Side-chain swaps in a minibinder against a coral CUB domain

The target is the CUB domain of CUB and peptidase domain-containing protein 1 from Acropora millepora.

Target sequence: ITGKISRSPALKVATNCSSVLNNTLKSPGYPDSYPINMFCVYRVPIPCDTELVIHFNSFHLENHVFCWYDRLRITDGSNRVIGTYCGQQTGRSVLVNDTVAVLTFKTDRSLNSSGFHLSFSFF

Starting minibinder: MEEIIVSLKDKNIDDDNEPVISFEEFSSLSDKDIKEILLVARFDIDKAKTKEEYWNEILDEVKKNGERKVEFKRDDNEYLLTFKLKQ

The predicted pose of the binder on its target:
């Protein structure tokens, strides 16, 4: 599982994406504030005949009604959007029923928040 | 009824955000959130208007011009905001 950094040569995107470790993903810098201008892509394969539940053990990103600035987006392998999350989402669980879940973490240069600590369970 | 796609593109990364809103969702937003959206999209907010009046201004603009497209900057991030009708 790897984080993907930048697709544009003109971007000032931090390259310090975290990684999935022990079925857990923490935002870069967690539990300290996440960095500005992040664009990280995390790919979580889902074993055959299982479903993934993503648990938001802690989650605090800059809030916006449309998650314009900071967000975690979860898609399946066909780029179907499962959900886009910002603000306070601690305690949420998200089901992904596909062969892979793709998590995309984007931040801009505004309010600092503690980020997220996710766990992945396969059933 | 009519729905609007609110597309926000950060010009420095290849990642879009395209929520779809109806009048019901728009009307459930706080006055503060509505005014922030309108200010960024460069609609006139100096006069007191109802949420329905604001919604109709957005619809009228989008129908008249096909879309409402605004560039804005937040700190070092450059964004392109587009309002368009959902087809």
């Amino acid at each position: 599982i790897t984080g993907k950094i930048s697709r544009s040569p003109a971007l000032k995107v931090a390259t310090n994406c975290s990684s999935v470790l022990n079925n857990t993903l923490k935002s870069p810098g967690y539990p300290d504030s996440y960095p500005i201008n992040m664009f990280c892509v995390y790919r979580v394969p889902i074993p055959c005949d299982t479903e993934l539940v993503i648990h938001f053990n802690s989650f605090h990103l800059e809030n916006h009604v449309f998650c314009w600035y900071d967000r975690l987006r979860i898609t399946d392998g066909s780029n179907r959007v499962i959900g886009t999350y910002c603000g306070q989402q601690t305690g949420r669980s998200v089901l992904v029923n596909d062969t892979v879940a793709v998590l995309t973490f984007k931040t801009d240069r505004s309010l600092n928040s503690s980020g997220f600590h996710l766990s992945f369970s396969f059933f | 009824m009519e729905e609007i796609i609110v597309s926000l593109k950060d010009k420095n990364i290849d990642d879009d955000n395209e929520p779809v809103i109806s009048f019901e969702e728009f009307s459930s937003l706080s006055d503060k959130d509505i005014k922030e959206i309108l200010l960024v999209a460069r609609f006139d907010i100096d006069k007191a208007k109802t949420k329905e009046e604001y919604w109709n201004e957005i619809l009228d603009e989008v129908k008249k011009n096909g879309e409402r497209k605004v560039e804005f900057k937040r700190d070092d991030n450059e964004y392109l905001l587009t309002f368009k009708l959902k087809q």

Nothing here was measured: all structures and outcomes are computed predictions.

1. The first variant swaps binder arginine 74 to asparagine. From strand 3, Arg74 forms salt bridges with target Glu62 and Asp108, lies against Tyr69 and hydrogen-bonds to Ser110. Predicted affinity decreases, and the swap is dropped. Asn74 makes only a hydrogen bond to target Asp108, probably because a short, neutral amide cannot engage both carboxylates as arginine does.

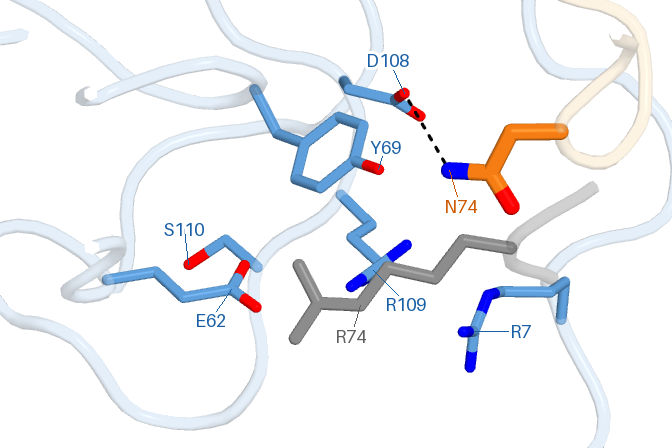
Arginine 74 to asparagine, with the old side chain gray, the new one orange, and target residues including Glu62, Tyr69 and Asp108 blue. The close-ups each come from a single predicted structure, whose polar contacts are dashed; some don't hold up in repeat predictions, and the text doesn't count them.

2. In a binder loop, the swap is isoleucine 13 to threonine. Ile13 rests against target Phe39 and Lys106. The variant ranks lower than the starting design. Thr13 keeps the contact with Phe39 but loses Lys106, suggesting that this spot needs a larger nonpolar side chain.

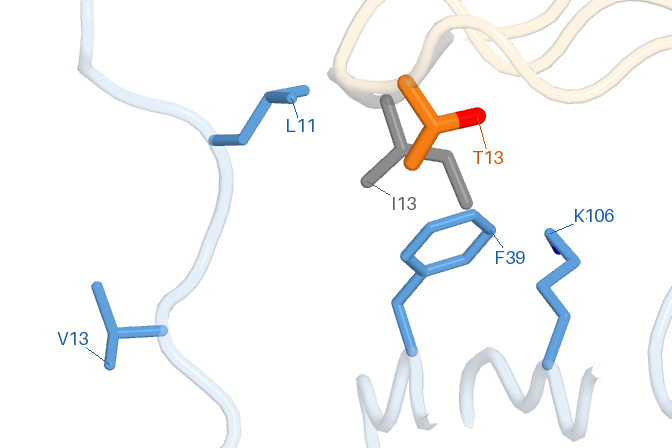
Isoleucine 13 to threonine, beside target Val13, Phe39 and Lys106.

3. Three binder swaps come together: aspartate 33 to leucine in helix 2, phenylalanine 72 to tryptophan in strand 3, and aspartate 75 to tryptophan in a loop. Asp33 grazes target Val65, Phe72 meets target Tyr69, and Asp75 lies against target Arg109. The combination is predicted to be very harmful. The binder can no longer be placed reliably on the target. Two bulky indoles may crowd the interface, but no single swap can be blamed.

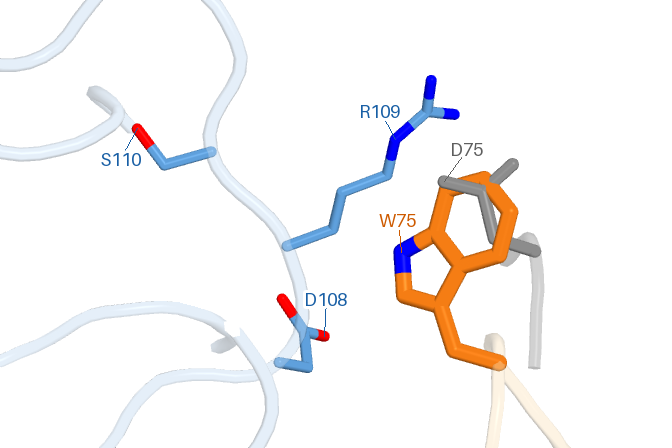
Aspartate 75 to tryptophan, with target Asp108, Arg109 and Ser110.

4. This variant combines aspartate 15 to glutamate and asparagine 17 to leucine, both in binder strand 2, with phenylalanine 72 to alanine. Asp15 touches target Phe39 and pairs with Arg71 and Arg73. Asn17 hydrogen-bonds to the target backbone at Phe66 and Cys67 and touches Arg71, while Phe72 meets target Tyr69. Together the swaps are predicted to be harmless, but bring no gain and are not kept. The binder shifts: Glu15 retains a salt bridge only to target Arg71, Leu17 lies against target Trp68 and both arginines, and Ala72 loses contact. Binder Glu36 gains a hydrogen bond to target His64, so gains and losses may cancel.

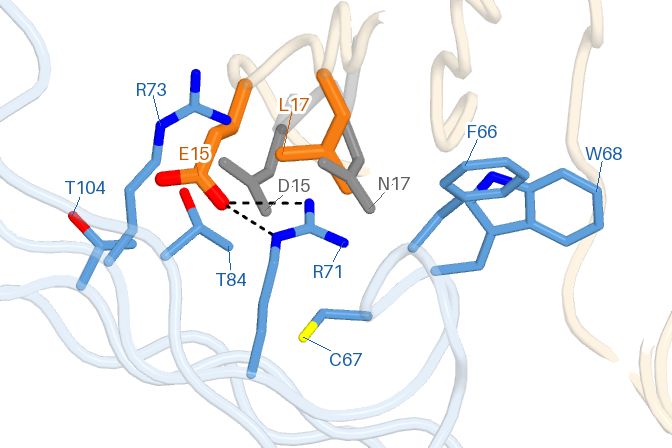
Asparagine 17 to leucine and aspartate 15 to glutamate, near target Trp68, Arg71 and Arg73.

5. Next comes asparagine 17 to arginine alone, replacing the binder amide that bonds to the target backbone at Phe66 and Cys67. Predicted affinity decreases sharply. No dependable arrangement of the complex emerges, perhaps because a long, positive side chain is unwelcome beside target Arg71 and Arg73.

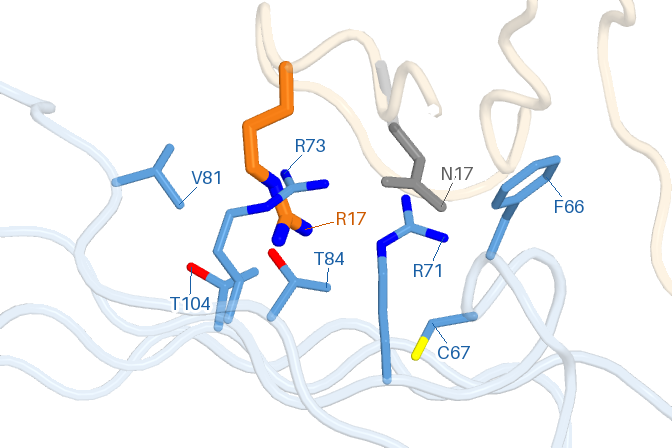
Asparagine 17 to arginine, laid onto the earlier design's pose near target Phe66, Arg71 and Arg73.

6. Isoleucine 21 to valine, in binder strand 2, is paired with aspartate 33 to arginine. Ile21 contacts target Phe66, and Asp33 only brushes target Val65. The result is a far poorer predicted binder. Its position on the target is uncertain, so contacts cannot tell us whether the trimmed side chain or the reversed charge matters more.

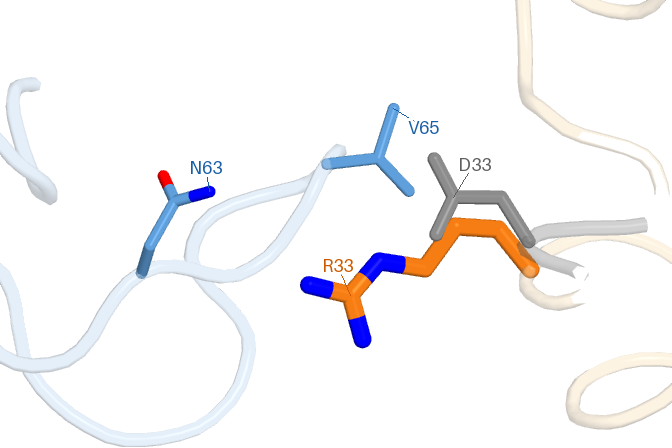
Aspartate 33 to arginine, overlaid on the earlier design's pose beside target Asn63 and Val65.

7. Swapping binder asparagine 17 to aspartate preserves the shape of the residue that touches target Arg71 and bonds to the backbone of Phe66 and Cys67. This is expected to reduce affinity, so the starting design stays. Asp17 gains a salt bridge to target Arg73 but loses the backbone bonds. A carboxylate cannot donate hydrogen bonds as an amide does, and the new charge pair apparently fails to compensate.

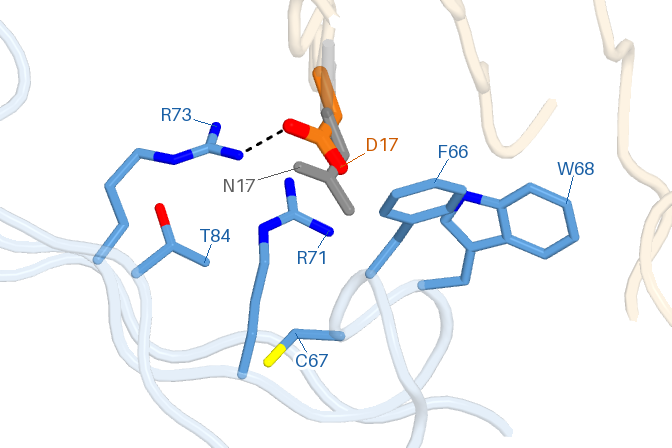
Asparagine 17 to aspartate, among target Phe66, Cys67, Arg71 and Arg73.

8. Next door in binder strand 2, the swap is aspartate 16 to serine. Asp16 has a backbone hydrogen bond with target Arg73. Predicted affinity increases, and this becomes the best design so far. Ser16 makes the same bond, so the contacts do not explain the gain. Serine may simply suit a strand better than aspartate does.

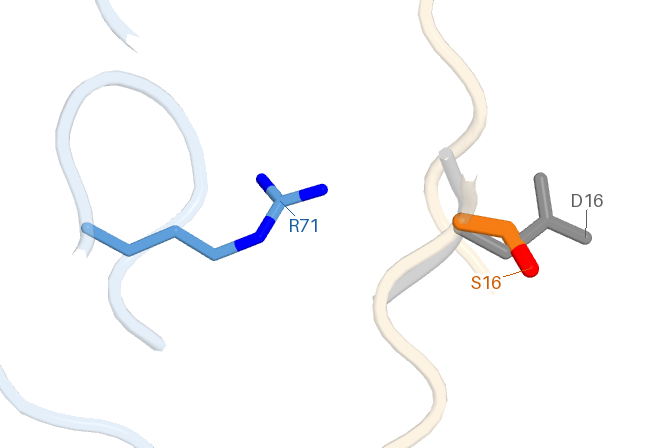
Aspartate 16 to serine, with target Arg71.

9. With Ser16 in place, the binder takes leucine 8 to methionine in strand 1, glutamate 36 to glutamine in helix 2, and leucine 81 to valine in strand 4. Both leucines press against target Trp68, and Glu36 skims target His64. The variant ranks far lower than the best design so far. It has no trustworthy placement on the target. Disturbed packing around Trp68 is plausible, though the three effects cannot be separated.

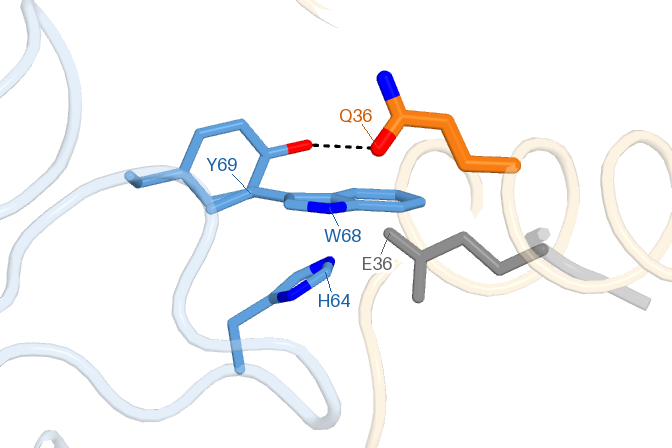
Glutamate 36 to glutamine, near target His64, Trp68 and Tyr69.

10. Proline 19 to threonine, in binder strand 2, joins two loop swaps, leucine 29 to isoleucine and aspartate 75 to asparagine. Pro19 contacts target Phe66, Leu29 contacts target Val65, and Asp75 now just grazes target Arg109. The set is predicted to be helpful, and all three are carried forward. Thr19 stays on Phe66, Ile29 reaches both Val65 and Phe66, and Asn75 hydrogen-bonds to target Asp108 while lying against Arg109. Binder Val6 and Ile37 also gain contact with target Trp68. Fuller nonpolar packing and removal of a negative charge beside Asp108 may both contribute.

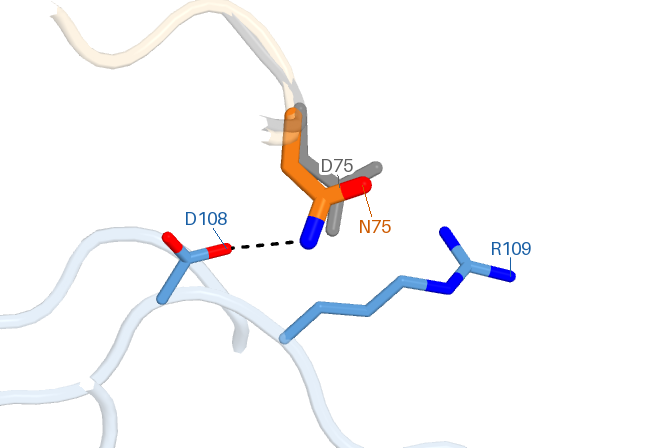
Aspartate 75 to asparagine beside target Asp108 and Arg109, with the old binder laid onto the new pose.

11. The binder swaps are lysine 9 to leucine in strand 1 and lysine 49 to phenylalanine in a loop. Neither lysine has a lasting contact with the target. Predicted affinity is essentially unchanged, and the variant is set aside. The new residues do not engage the target either, which probably explains the result, although binder Asn77 loses a hydrogen bond to target Lys12.

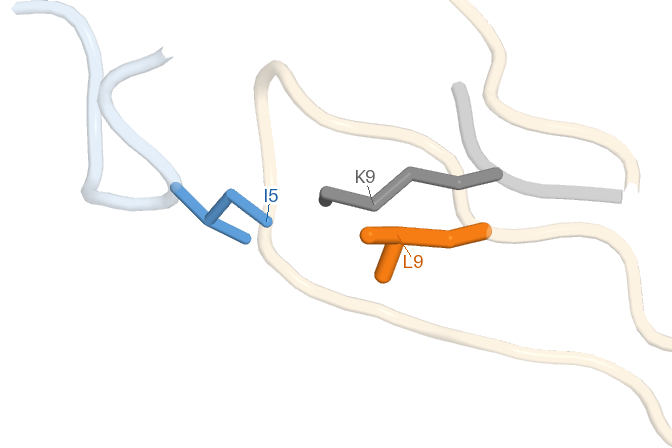
Lysine 9 to leucine, with target Ile5.

12. Valine 6 to isoleucine adds a carbon in binder strand 1, where Val6 touches target Phe66 and Trp68. The variant ranks level with the best design so far and is not adopted. Ile6 contacts only Phe66, and binder Asn77 again loses its bond to target Lys12. The extra bulk seems to add nothing useful.

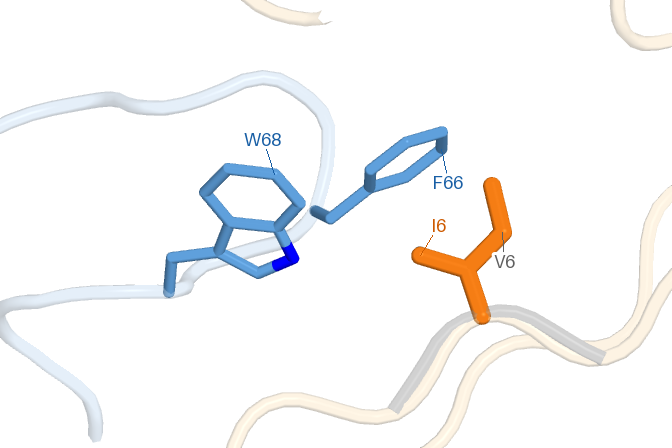
Valine 6 to isoleucine, beside target Phe66 and Trp68.

13. Lysine 9 to leucine returns, now with asparagine 17 to valine. Binder Lys9 has no regular partner on the target, while Asn17 bonds to the backbone of target Phe66 and touches Arg71. This is a better predicted binder, and both swaps are kept. Val17 gives up the backbone bond and nestles against target Trp68 and Arg71. Valine suits strands and can cover part of the indole, making it the likelier contributor given variant 11, but neither swap is tested alone.

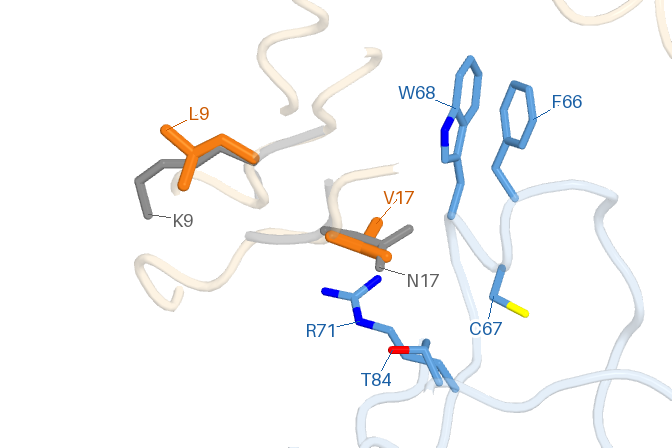
Asparagine 17 to valine and lysine 9 to leucine, with target Phe66, Trp68 and Arg71.

14. The binder now takes serine 16 to leucine, aspartate 33 to glutamate and phenylalanine 72 to methionine. Ser16 has its backbone bond with target Arg73, Asp33 rests on target Val65, and Phe72 on target Tyr69. The trio is predicted to be harmful. Leu16 keeps the bond, Glu33 only skims target Asn63 and Val65, and Met72 touches target Trp68 and Tyr69, while binder Leu8 loses Tyr69. Looser packing at Val65 and Tyr69 could account for the decline.

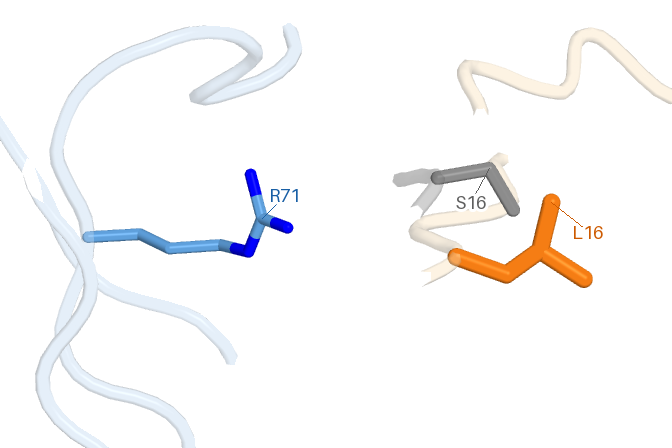
Serine 16 to leucine, with target Arg71.

15. Leucine 8 to threonine, serine 16 to threonine and isoleucine 21 to tyrosine come together. Binder Leu8 covers target Trp68 and Tyr69, Ser16 bonds with target Arg73, and Ile21 meets target Phe66. Predicted affinity decreases greatly. Thr8 hydrogen-bonds to Trp68 but loses Tyr69, and Thr16 loses the backbone bond. Tyr21 stays on Phe66, but binder Thr19 comes away from it. Hydroxyl groups may suit this aromatic patch poorly, though the lost bond could matter too.

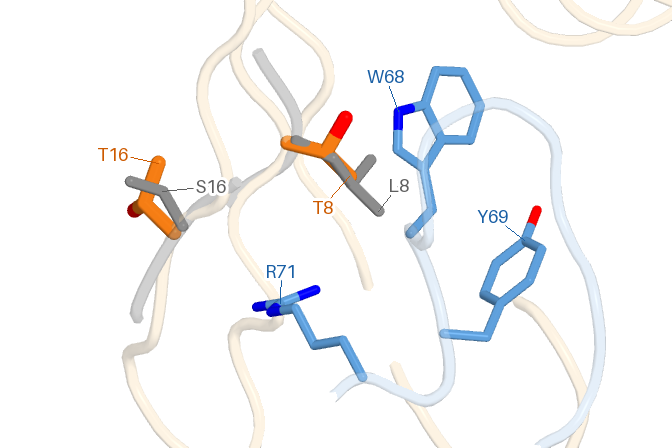
Leucine 8 to threonine and serine 16 to threonine, near target Trp68, Tyr69 and Arg71.

16. A single swap, leucine 81 to tyrosine, replaces a binder side chain that lies against target Trp68. It is expected to reduce affinity severely. Tyr81 still touches Trp68, so the contacts alone give no explanation. A large, rigid ring with a polar tip may fit badly in the space that leucine fills.

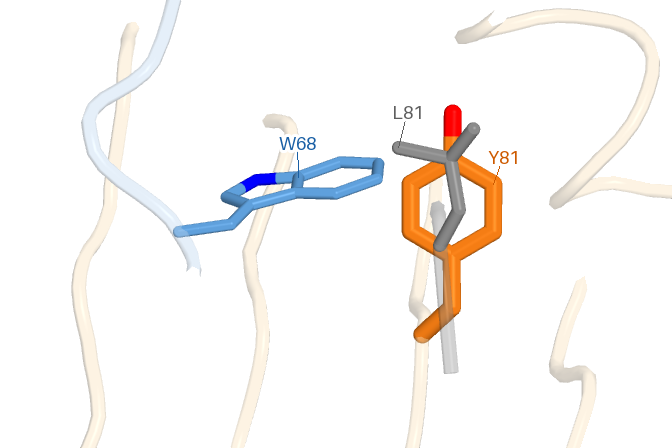
Leucine 81 to tyrosine, beside target Trp68.

17. Two binder loop positions change: isoleucine 13 to phenylalanine and isoleucine 29 to phenylalanine. Ile13 touches target Val13, Phe39 and Lys106, and Ile29 touches target Val65 and Phe66. The pair is predicted to be harmless but no improvement, so the isoleucines stay. Phe13 trades target Val13 for Asn37 and Met38 while holding Phe39 and Lys106, and Phe29 keeps the same partners. Both loops appear to have room for larger nonpolar groups.

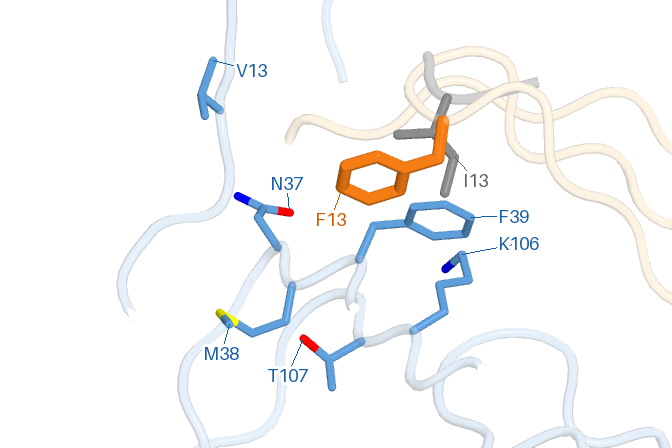
Isoleucine 13 to phenylalanine, among target Asn37, Met38, Phe39 and Lys106.

18. This variant carries leucine 8 to glutamate, isoleucine 13 to valine and glutamate 36 to lysine. Binder Leu8 lies on target Trp68 and Tyr69, Ile13 on target Val13, Phe39 and Lys106, and Glu36 brushes target His64. It ranks far lower. Glu8 retains only Trp68, the new valine only Phe39, and Lys36 has no stable partner. Binder Val17 and Val40 also lose Trp68. A charge in the aromatic patch and a smaller residue at position 13 are both plausible causes.

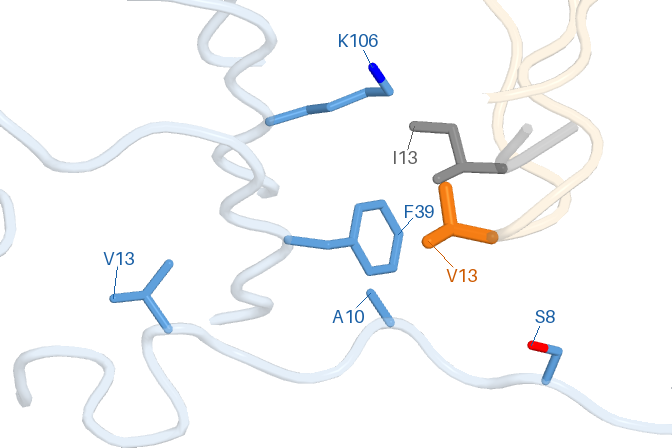
Binder isoleucine 13 to valine, near target Val13, Phe39 and Lys106.

19. Isoleucine 37 to leucine, in binder helix 2, accompanies asparagine 77 to tyrosine and leucine 81 to phenylalanine in strand 4. Ile37 spans target Val65, Phe66 and Trp68, Asn77 hydrogen-bonds to target Asn37, and Leu81 meets target Trp68. The variant is a poorer predicted binder. Leu37 loses Val65, Tyr77 bonds to the target backbone at Asn37 and Asp108, and Phe81 stays on Trp68. A ring at position 81 may again be costly, but that swap is not isolated here.

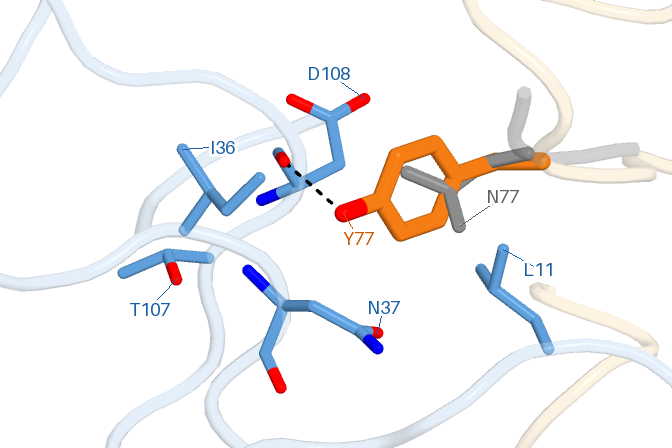
Asparagine 77 to tyrosine, with target Asn37, Thr107 and Asp108.

The best design overall is variant 13, which ranks far higher than the start and has a confidently predicted interface. It carries Leu9, Ser16, Val17, Thr19, Ile29 and Asn75.

Final sequence: MEEIIVSLLDKNIDDSVETVISFEEFSSISDKDIKEILLVARFDIDKAKTKEEYWNEILDEVKKNGERKVEFKRNDNEYLLTFKLKQ

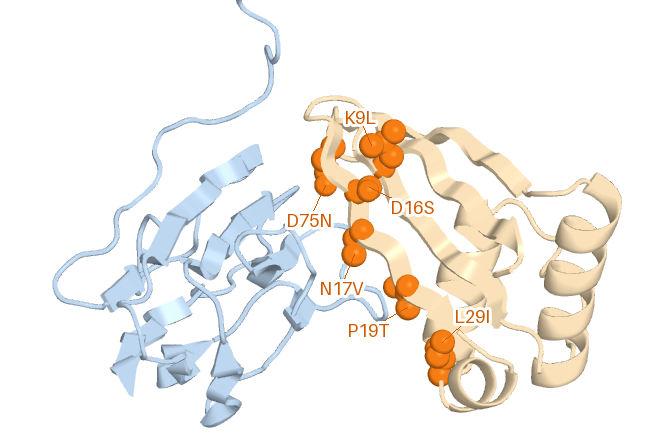
The final complex, with the target pale blue, the binder pale orange, and side chains that differ from the start as orange spheres.

The predictions favor a binder that surrounds the target's Val65, Phe66, Trp68 and Tyr69 loop with mostly nonpolar, moderately sized side chains. Binder Val6, Thr19, Ile21, Ile29 and Ile37 gather around Phe66, binder Leu8, Val17, Val40 and Leu81 around Trp68, and binder Phe72 and Tyr79 against Tyr69. Binder position 13 does best with a nonpolar residue large enough to reach both target Phe39 and Lys106.

Around this patch, they favor matched polar groups. Binder Asp15 pairs with target Arg71 and Arg73, binder Asp10 with target Lys106, and binder Arg74 with target Glu62 and Asp108. Binder Asn75 and Tyr79 add hydrogen bonds to Asp108, and serine is preferred to aspartate at binder position 16.

Single swaps argue against either charge at binder position 17, threonine at 13, asparagine at 74 and tyrosine at 81. Combined swaps suggest, less firmly, avoiding polar residues at 8 and leaving Ile21 alone. Above all, the predictions favor preserving the close nonpolar fit around target Phe66 and Trp68.